# Reshaping a minibinder against a Methylacidiphilum globin

The surface we are looking at was a patch of helices and a short loop, with exposed hydrophobic side chains in the middle and charged ones around the rim. It belonged to our target, the hemoglobin-like flavoprotein fused to a Roadblock/LC7 domain from Methylacidiphilum, and across it lay a three-helix minibinder of 70 residues.

Target sequence: MTQERIKLIQKSWLYVMDKADEAGRLFYKRLFEVEPNVRSLFKENIEKQGKKLIDVINWIVLNLQDIDTVFGGAKELARRHVRYGVQVEHYPLVGHTLIWTLGNIIGKEWTKELEQAWTEAYEALSQVMIEEHKKGQ

Starting binder: MPSPTIEEVVDFMLEQRKRATGRSYSAAARRALVNILSDMSPDEIARVYDIFIERYIRNNLDDDDDDRRR

Predicted structure:
């Protein structure tokens, strides 16, 4: 990931910060519309799950300049996901849903360049998580 | 004519996030935001700040339950 793309992601996140609960709700609404079968993986109520998701993303985004720390956190998250029954094929679903959600929350400031930056970041993180997931198999 | 400092903009943004979500930021997260804004142009900072001001005004009008606004 280039510093230019990291800065694009971080700047776009500034537009989301005060809408984080809305973003969490929209994410899970969309996720369950696209793939109802994953609902059983979520033991807590969806509002709590949305807050946890957005807190994780916020931490990742604010620390993107320290990519080694972010990848370390992603590995720990992946190890927890194995315990919860998350499958490798769930990572692309989550990624597409997240990027769709951000586009809807950000609105007119959402560009193709920004979409590509978020896609690259998610793909890098998900690759690290998938590799760690496979180790825990 | 006083313009807000980067830290004043960050603190305003964090206050709006707290009002909207109940979440406070750690000192480390605040420093990260200051660093992010420090790499932005004055025009970029002004755009973000204006969006938060707009949302603040809109949210307070909605909270006032004004009959003319229904």
């Amino acid at each position: 990931m280039t510093q230019e793309r990291i800065k694009l992601i971080q700047k776009s996140w500034l537009y989301v910060m005060d809408k984080a609960d809305e973003a969490g709700r929209l994410f899970y609404k969309r996720l369950f519309e696209v793939e109802p079968n994953v609902r059983s993986l979520f033991k807590e109520n969806i509002e709590k799950q949305g807050k946890k998701l957005i807190d994780v993303i916020n931490w990742i985004v604010l620390n993107l300049q320290d990519i080694d720390t972010v990848f370390g956190g992603a590995k720990e998250l992946a190890r927890r996901h194995v315990r919860y029954g998350v499958q490798v094929e769930h990572y692309p679903l989550v990624g597409h849903t997240l990027i769709w959600t951000l586009g809807n929350i950000i609105g007119k400031e959402w560009t193709k360049e920004l979409e590509q930056a978020w896609t690259e970041a998610y793909e890098a993180l998900s690759q690290v998580m998938i590799e760690e997931h496979k180790k825990g198999q | 004519m006083p313009s807000p400092t980067i830290e004043e903009v960050v603190d305003f943004m964090l206050e709006q996030r707290k009002r909207a979500t109940g979440r406070s930021y750690s000192a480390a997260a605040r420093r990260a935001l200051v660093n992010i804004l420090s790499d932005m142009s004055p025009d970029e900072i002004a755009r973000v700040y204006d969006i938060f001001i707009e949302r603040y005004i809109r949210n307070n009008l909605d909270d006032d339950d004004d009959d003319r606004r229904r």

Structures and outcomes alike were computed rather than measured, with each effect judged by comparing predicted interfaces. Each variant was made from the best design so far, which I'll call the parent sequence.

In the starting model, the binder's Met13, Leu33, Leu37, Met40 and Val48 covered the target's Leu14, Tyr15, Met17 and Leu62. Around them, salt bridges reached the target's Lys11, Asp18, Asp21 and Asp55.

## I51V

Predicted binding with I51V worsened. Ile51, in the binder's third helix, had rested against the target's Tyr15. Valine is one carbon shorter and may have covered that ring less well, but the variant could not be placed reliably on the target, so this remained an inference. The swap was dropped.

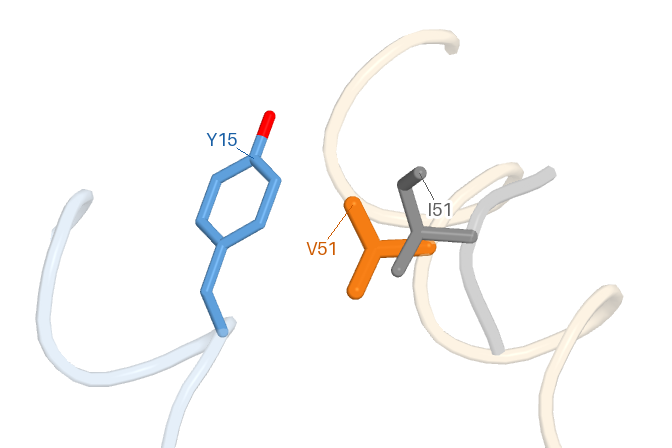
I51V, overlaid on the parent's pose near the target's Tyr15, with the old side chain gray, the new one orange and target residues blue. Dashes in these pictures mark polar contacts in a single prediction; some don't hold up in repeat predictions, and the text doesn't count them.

## R23Y

Versus the parent sequence, R23Y was predicted to bind far worse. From a binder loop, Arg23 had formed salt bridges with the target's Asp21 and Asp55 and a hydrogen bond to the backbone of the target's Lys51. With tyrosine, no dependable binding arrangement emerged. A neutral ring probably could not replace a positive charge between two carboxylates, and Arg23 stayed.

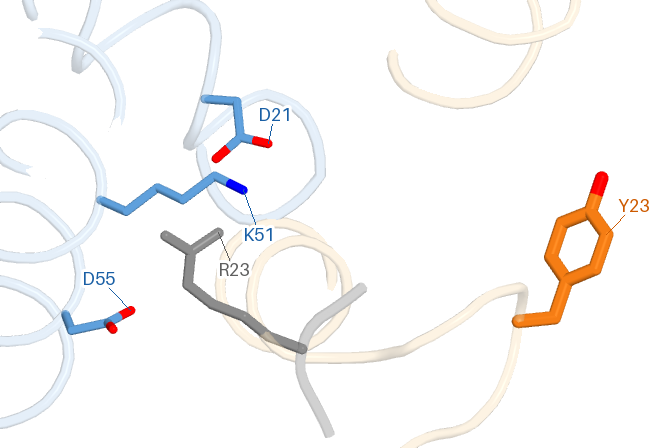
R23Y, overlaid on the parent's pose, with the target's Asp21, Lys51 and Asp55.

## E44W

Introducing E44W sharply lowered computed binding to the target. Glu44, in the binder's third helix, had paired with the target's Lys11. Tryptophan removed the charge and added bulk, and either could explain why the binder's position became uncertain. The glutamate was retained.

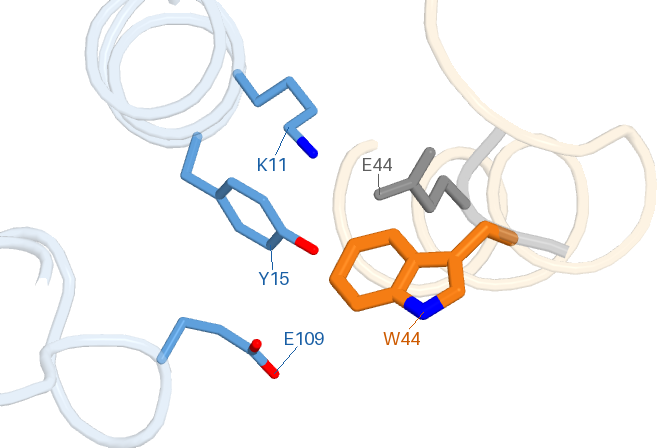
E44W, overlaid on the parent's pose, with the target's Lys11, Tyr15 and Glu109.

## F52W

The binder with F52W was expected to bind far more avidly than the parent sequence. Phe52, also in the third helix, had leaned on the target's Asp18. Tryptophan kept that contact, reached the target's Met17 and made a hydrogen bond to the backbone of its Leu14.

Notice what an indole offers over a phenyl ring: a broader face and an NH donor. Both probably suited this spot, where a hydrophobic side chain lay near an available backbone carbonyl. F52W was carried forward.

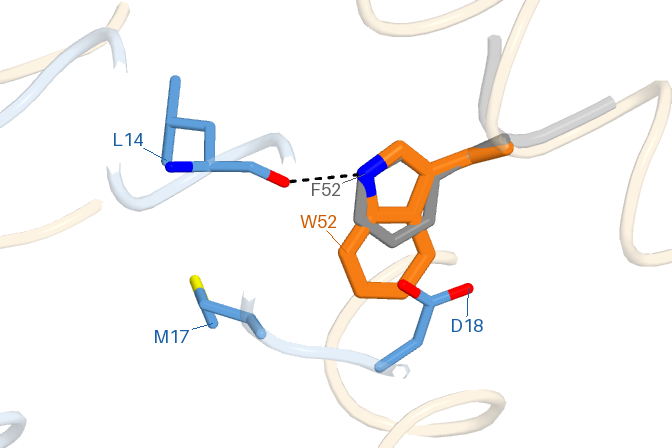
F52W with the target's Leu14, Met17 and Asp18.

## L33V

Modelled binding with L33V held. Leu33, in the binder's second helix, had nestled against the target's Met17 and Leu62, which valine only grazed. Meanwhile, the binder's Met13 picked up the target's Met17, and the binder's Ile36 reached the target's Lys11 and Leu14, perhaps making up the difference. With no clear gain, the parent kept leucine.

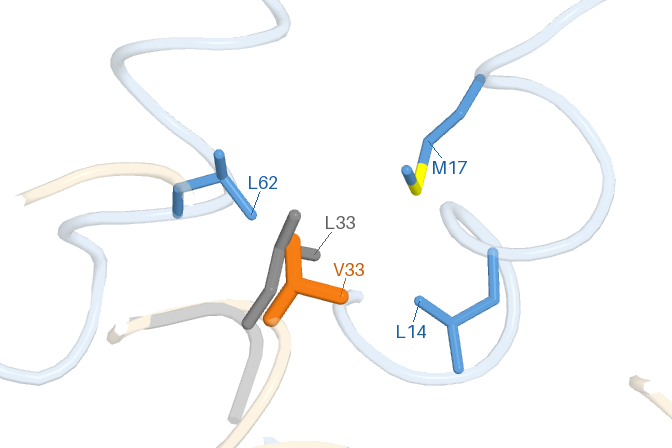
L33V with the target's Leu14, Met17 and Leu62.

## A29E

Compared with the parent sequence, A29E was predicted to bind better. Ala29, in the binder's second helix, had scarcely reached the target's Leu62. Glutamate lay against that leucine and hydrogen-bonded to the target's Asn58. It seemed to do two jobs, with its carbon stem supplying packing and its tip accepting the bond. A29E joined F52W in the parent.

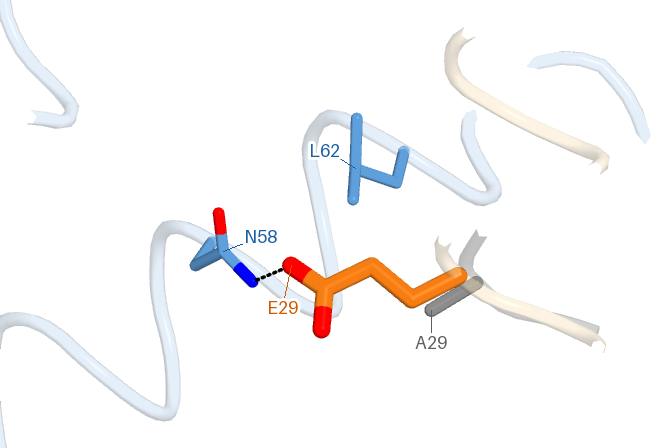
A29E with the target's Asn58 and Leu62.

## I51H

Introducing I51H left predicted binding intact. Histidine preserved the contact with the target's Tyr15 and added packing and a hydrogen bond with its Asp18. However, the binder's Arg23 and Arg55 lost their hydrogen bonds to the target backbone, while Arg55 also shed its close approach to the target's like-charged Lys19. Gains and losses may have cancelled, and the parent was unchanged.

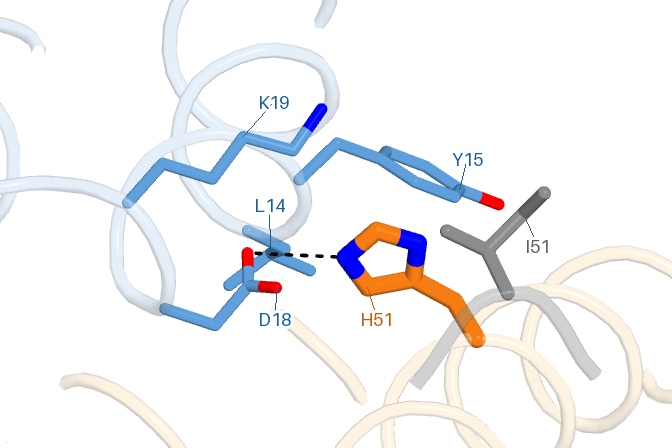
I51H with the target's Leu14, Tyr15, Asp18 and Lys19.

## R55S

The binder with R55S was expected to bind less avidly than the parent sequence. Arg55, in its third helix, had made a salt bridge with the target's Asp18 and a hydrogen bond to the target backbone at Tyr15, though it sat near the positive Lys19. Serine offered only a hydrogen bond to Asp18.

Elsewhere, the binder's Arg17 gained a salt bridge to the target's Asp55, but its Arg23 lost one to the target's Asp21, among other shifts. The losses apparently dominated in this background, and the variant was set aside.

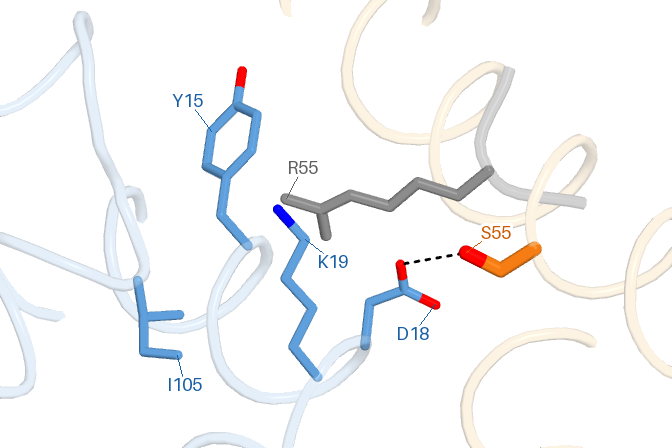
R55S with the target's Tyr15, Asp18, Lys19 and Ile105.

## T21S + I51H + R55S

Computed binding with T21S + I51H + R55S improved. In the binder's first helix, Thr21 had rested on the target's Asp21, which serine merely brushed. In the third, His51 kept hold of the target's Tyr15, and both His51 and Ser55 touched and hydrogen-bonded to its Asp18. The binder's Arg23 lost its bond to the target backbone.

Here is the interesting part: alone, I51H had been neutral and R55S harmful. Perhaps histidine and serine shared Asp18 well, with no arginine to repel the target's Lys19. But T21S was never tried separately, so the credit belonged to the combination. All three swaps entered the parent.

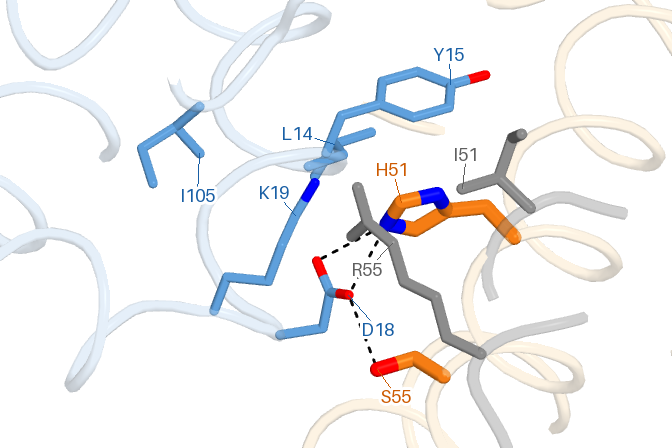
R55S and I51H with the target's Leu14, Tyr15, Asp18, Lys19 and Ile105.

## I6V

Versus the parent sequence, I6V was predicted to bind about equally well. Neither side chain at this first-helix position made lasting contact with the target, so trimming it probably mattered little. Ile6 stayed.

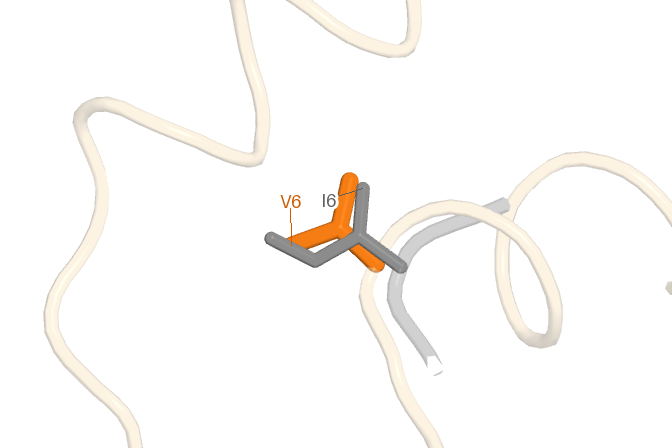
I6V, with no target residue near enough to draw.

## I45V

Introducing I45V left modelled binding essentially intact. This third-helix position had no consistent target partner before or after. The binder's Met13 slipped off the target's Leu14 at no evident cost, and the swap was not adopted.

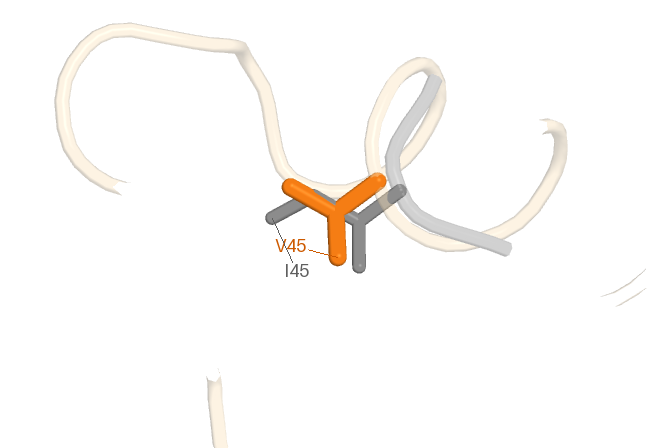
I45V, with no target residue near enough to draw.

## S55N

With S55N, the binder was expected to hold the target less avidly than the parent sequence did. Asparagine touched and hydrogen-bonded to the target's Asp18 just as serine had, so the local contacts did not explain the decline. Farther away, the binder's Arg23 lost its salt bridge to the target's Asp21, as it had with R55S alone, which may have contributed. Ser55 remained.

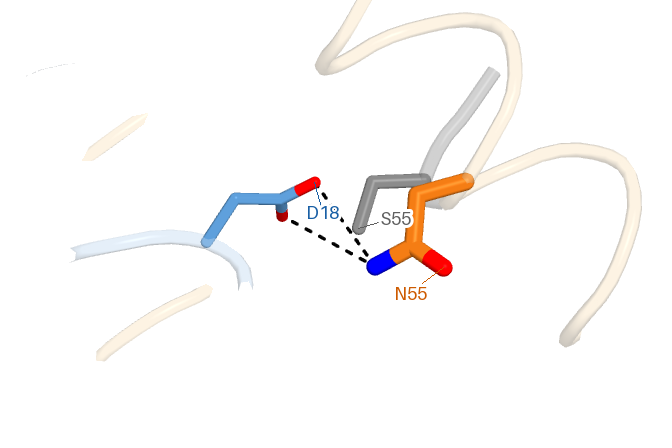
S55N with the target's Asp18.

## M1Q + Q16F + L37M

Predicted binding with M1Q + Q16F + L37M held. The binder's first residue stayed out of the interface. In its first helix, Phe16 reached the target's Asp18, where glutamine had had no regular partner. In its second, Met37 only skimmed the target's Leu14, which leucine had covered. These effects may have offset each other, and none of the swaps was kept.

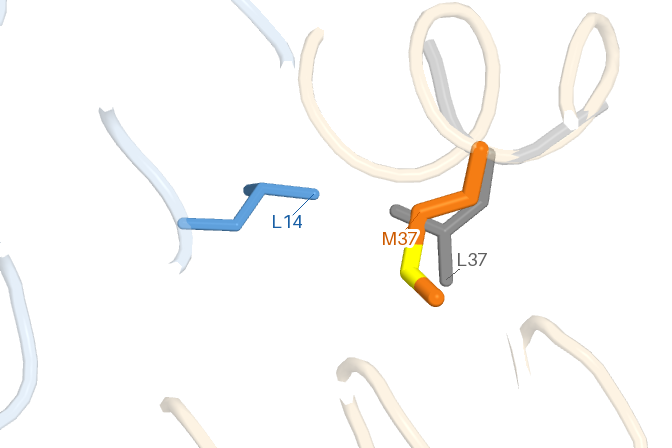
L37M with the target's Leu14.

## Y25H + N35Q + D63E

Against the parent sequence, Y25H + N35Q + D63E was computed to bind about equally well. These binder positions, in a loop, the second helix and the third helix respectively, had no persistent target contacts before or after. Tyr25 had touched the target in the starting model, but no longer did so reliably in this parent. The swaps were left behind.

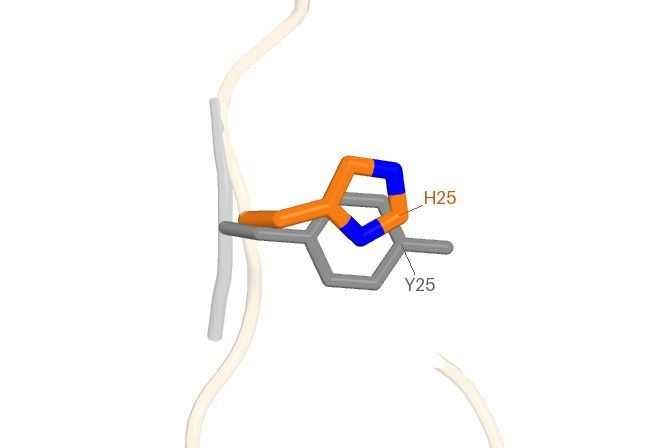
Y25H, with no target residue near enough to draw.

## E29W + A32L + H51K

Introducing E29W + A32L + H51K greatly lowered predicted binding. The binder's Glu29 had bonded to the target's Asn58, its Ala32 had just brushed the target's Leu62, and its His51 had spanned the target's Tyr15 and Asp18. The variant gave no trustworthy complex to inspect. Two larger side chains on the second helix may have crowded Leu62, or lysine may have replaced the histidine ring poorly, but no single swap could be blamed. The parent stood.

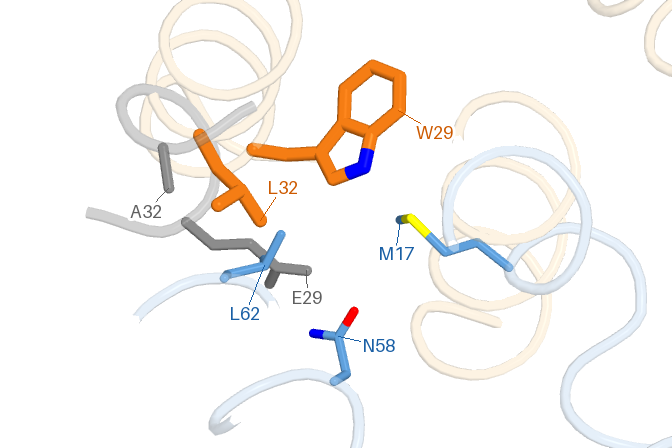
E29W and A32L, overlaid on the parent's pose, with the target's Met17, Asn58 and Leu62.

## V34I

The binder with V34I was expected to bind about as avidly as the parent sequence. Neither residue at this second-helix position engaged the target steadily, so the extra carbon presumably had nothing there to grip. Val34 stayed.

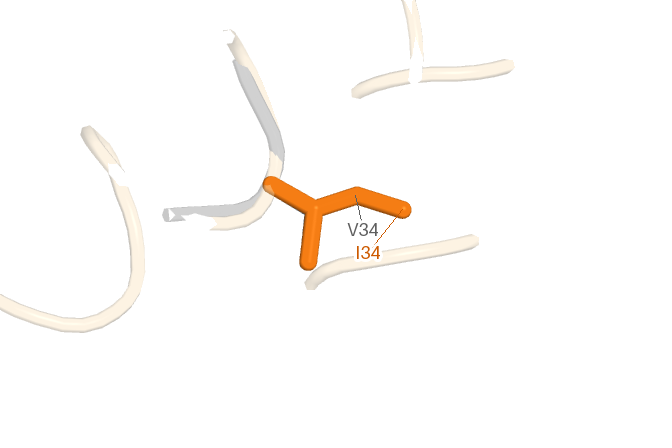
V34I, with no target residue near enough to draw.

## What this target wants from a binder

The best design overall carried T21S + A29E + I51H + F52W + R55S. It had a confidently modelled interface and was predicted to bind far better than the start.

Final binder: MPSPTIEEVVDFMLEQRKRASGRSYSAAERRALVNILSDMSPDEIARVYDHWIESYIRNNLDDDDDDRRR

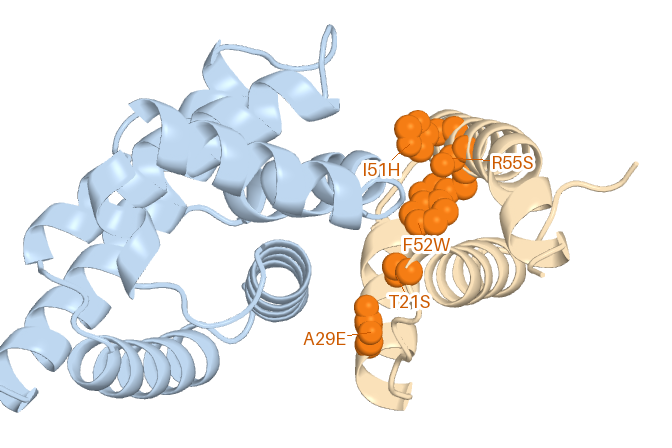
The whole final complex, with the target pale blue, the binder pale orange and side chains that differ from the start as orange spheres.

The predictions favored a hydrophobic center, with the binder's Met13, Leu33, Leu37, Met40 and Val48 over the target's Leu14, Tyr15, Met17 and Leu62. Beside it, they favored side chains that both packed and hydrogen-bonded: Trp52 against the target's Met17 and Leu14 backbone, and Glu29 against its Leu62 and Asn58. Around the target's Asp18, they preferred histidine at binder position 51 with a small serine at 55, a benefit seen only together with Ser21.

At the rim, they favored complementary charges, with the binder's Arg23 facing the target's Asp21 and Asp55, and its Glu44 facing the target's Lys11. They argued against aromatic replacements for those charges, valine at binder position 51, asparagine at 55, R55S on its own, and E29W + A32L + H51K as a set. Modest swaps away from the interface made little predicted difference.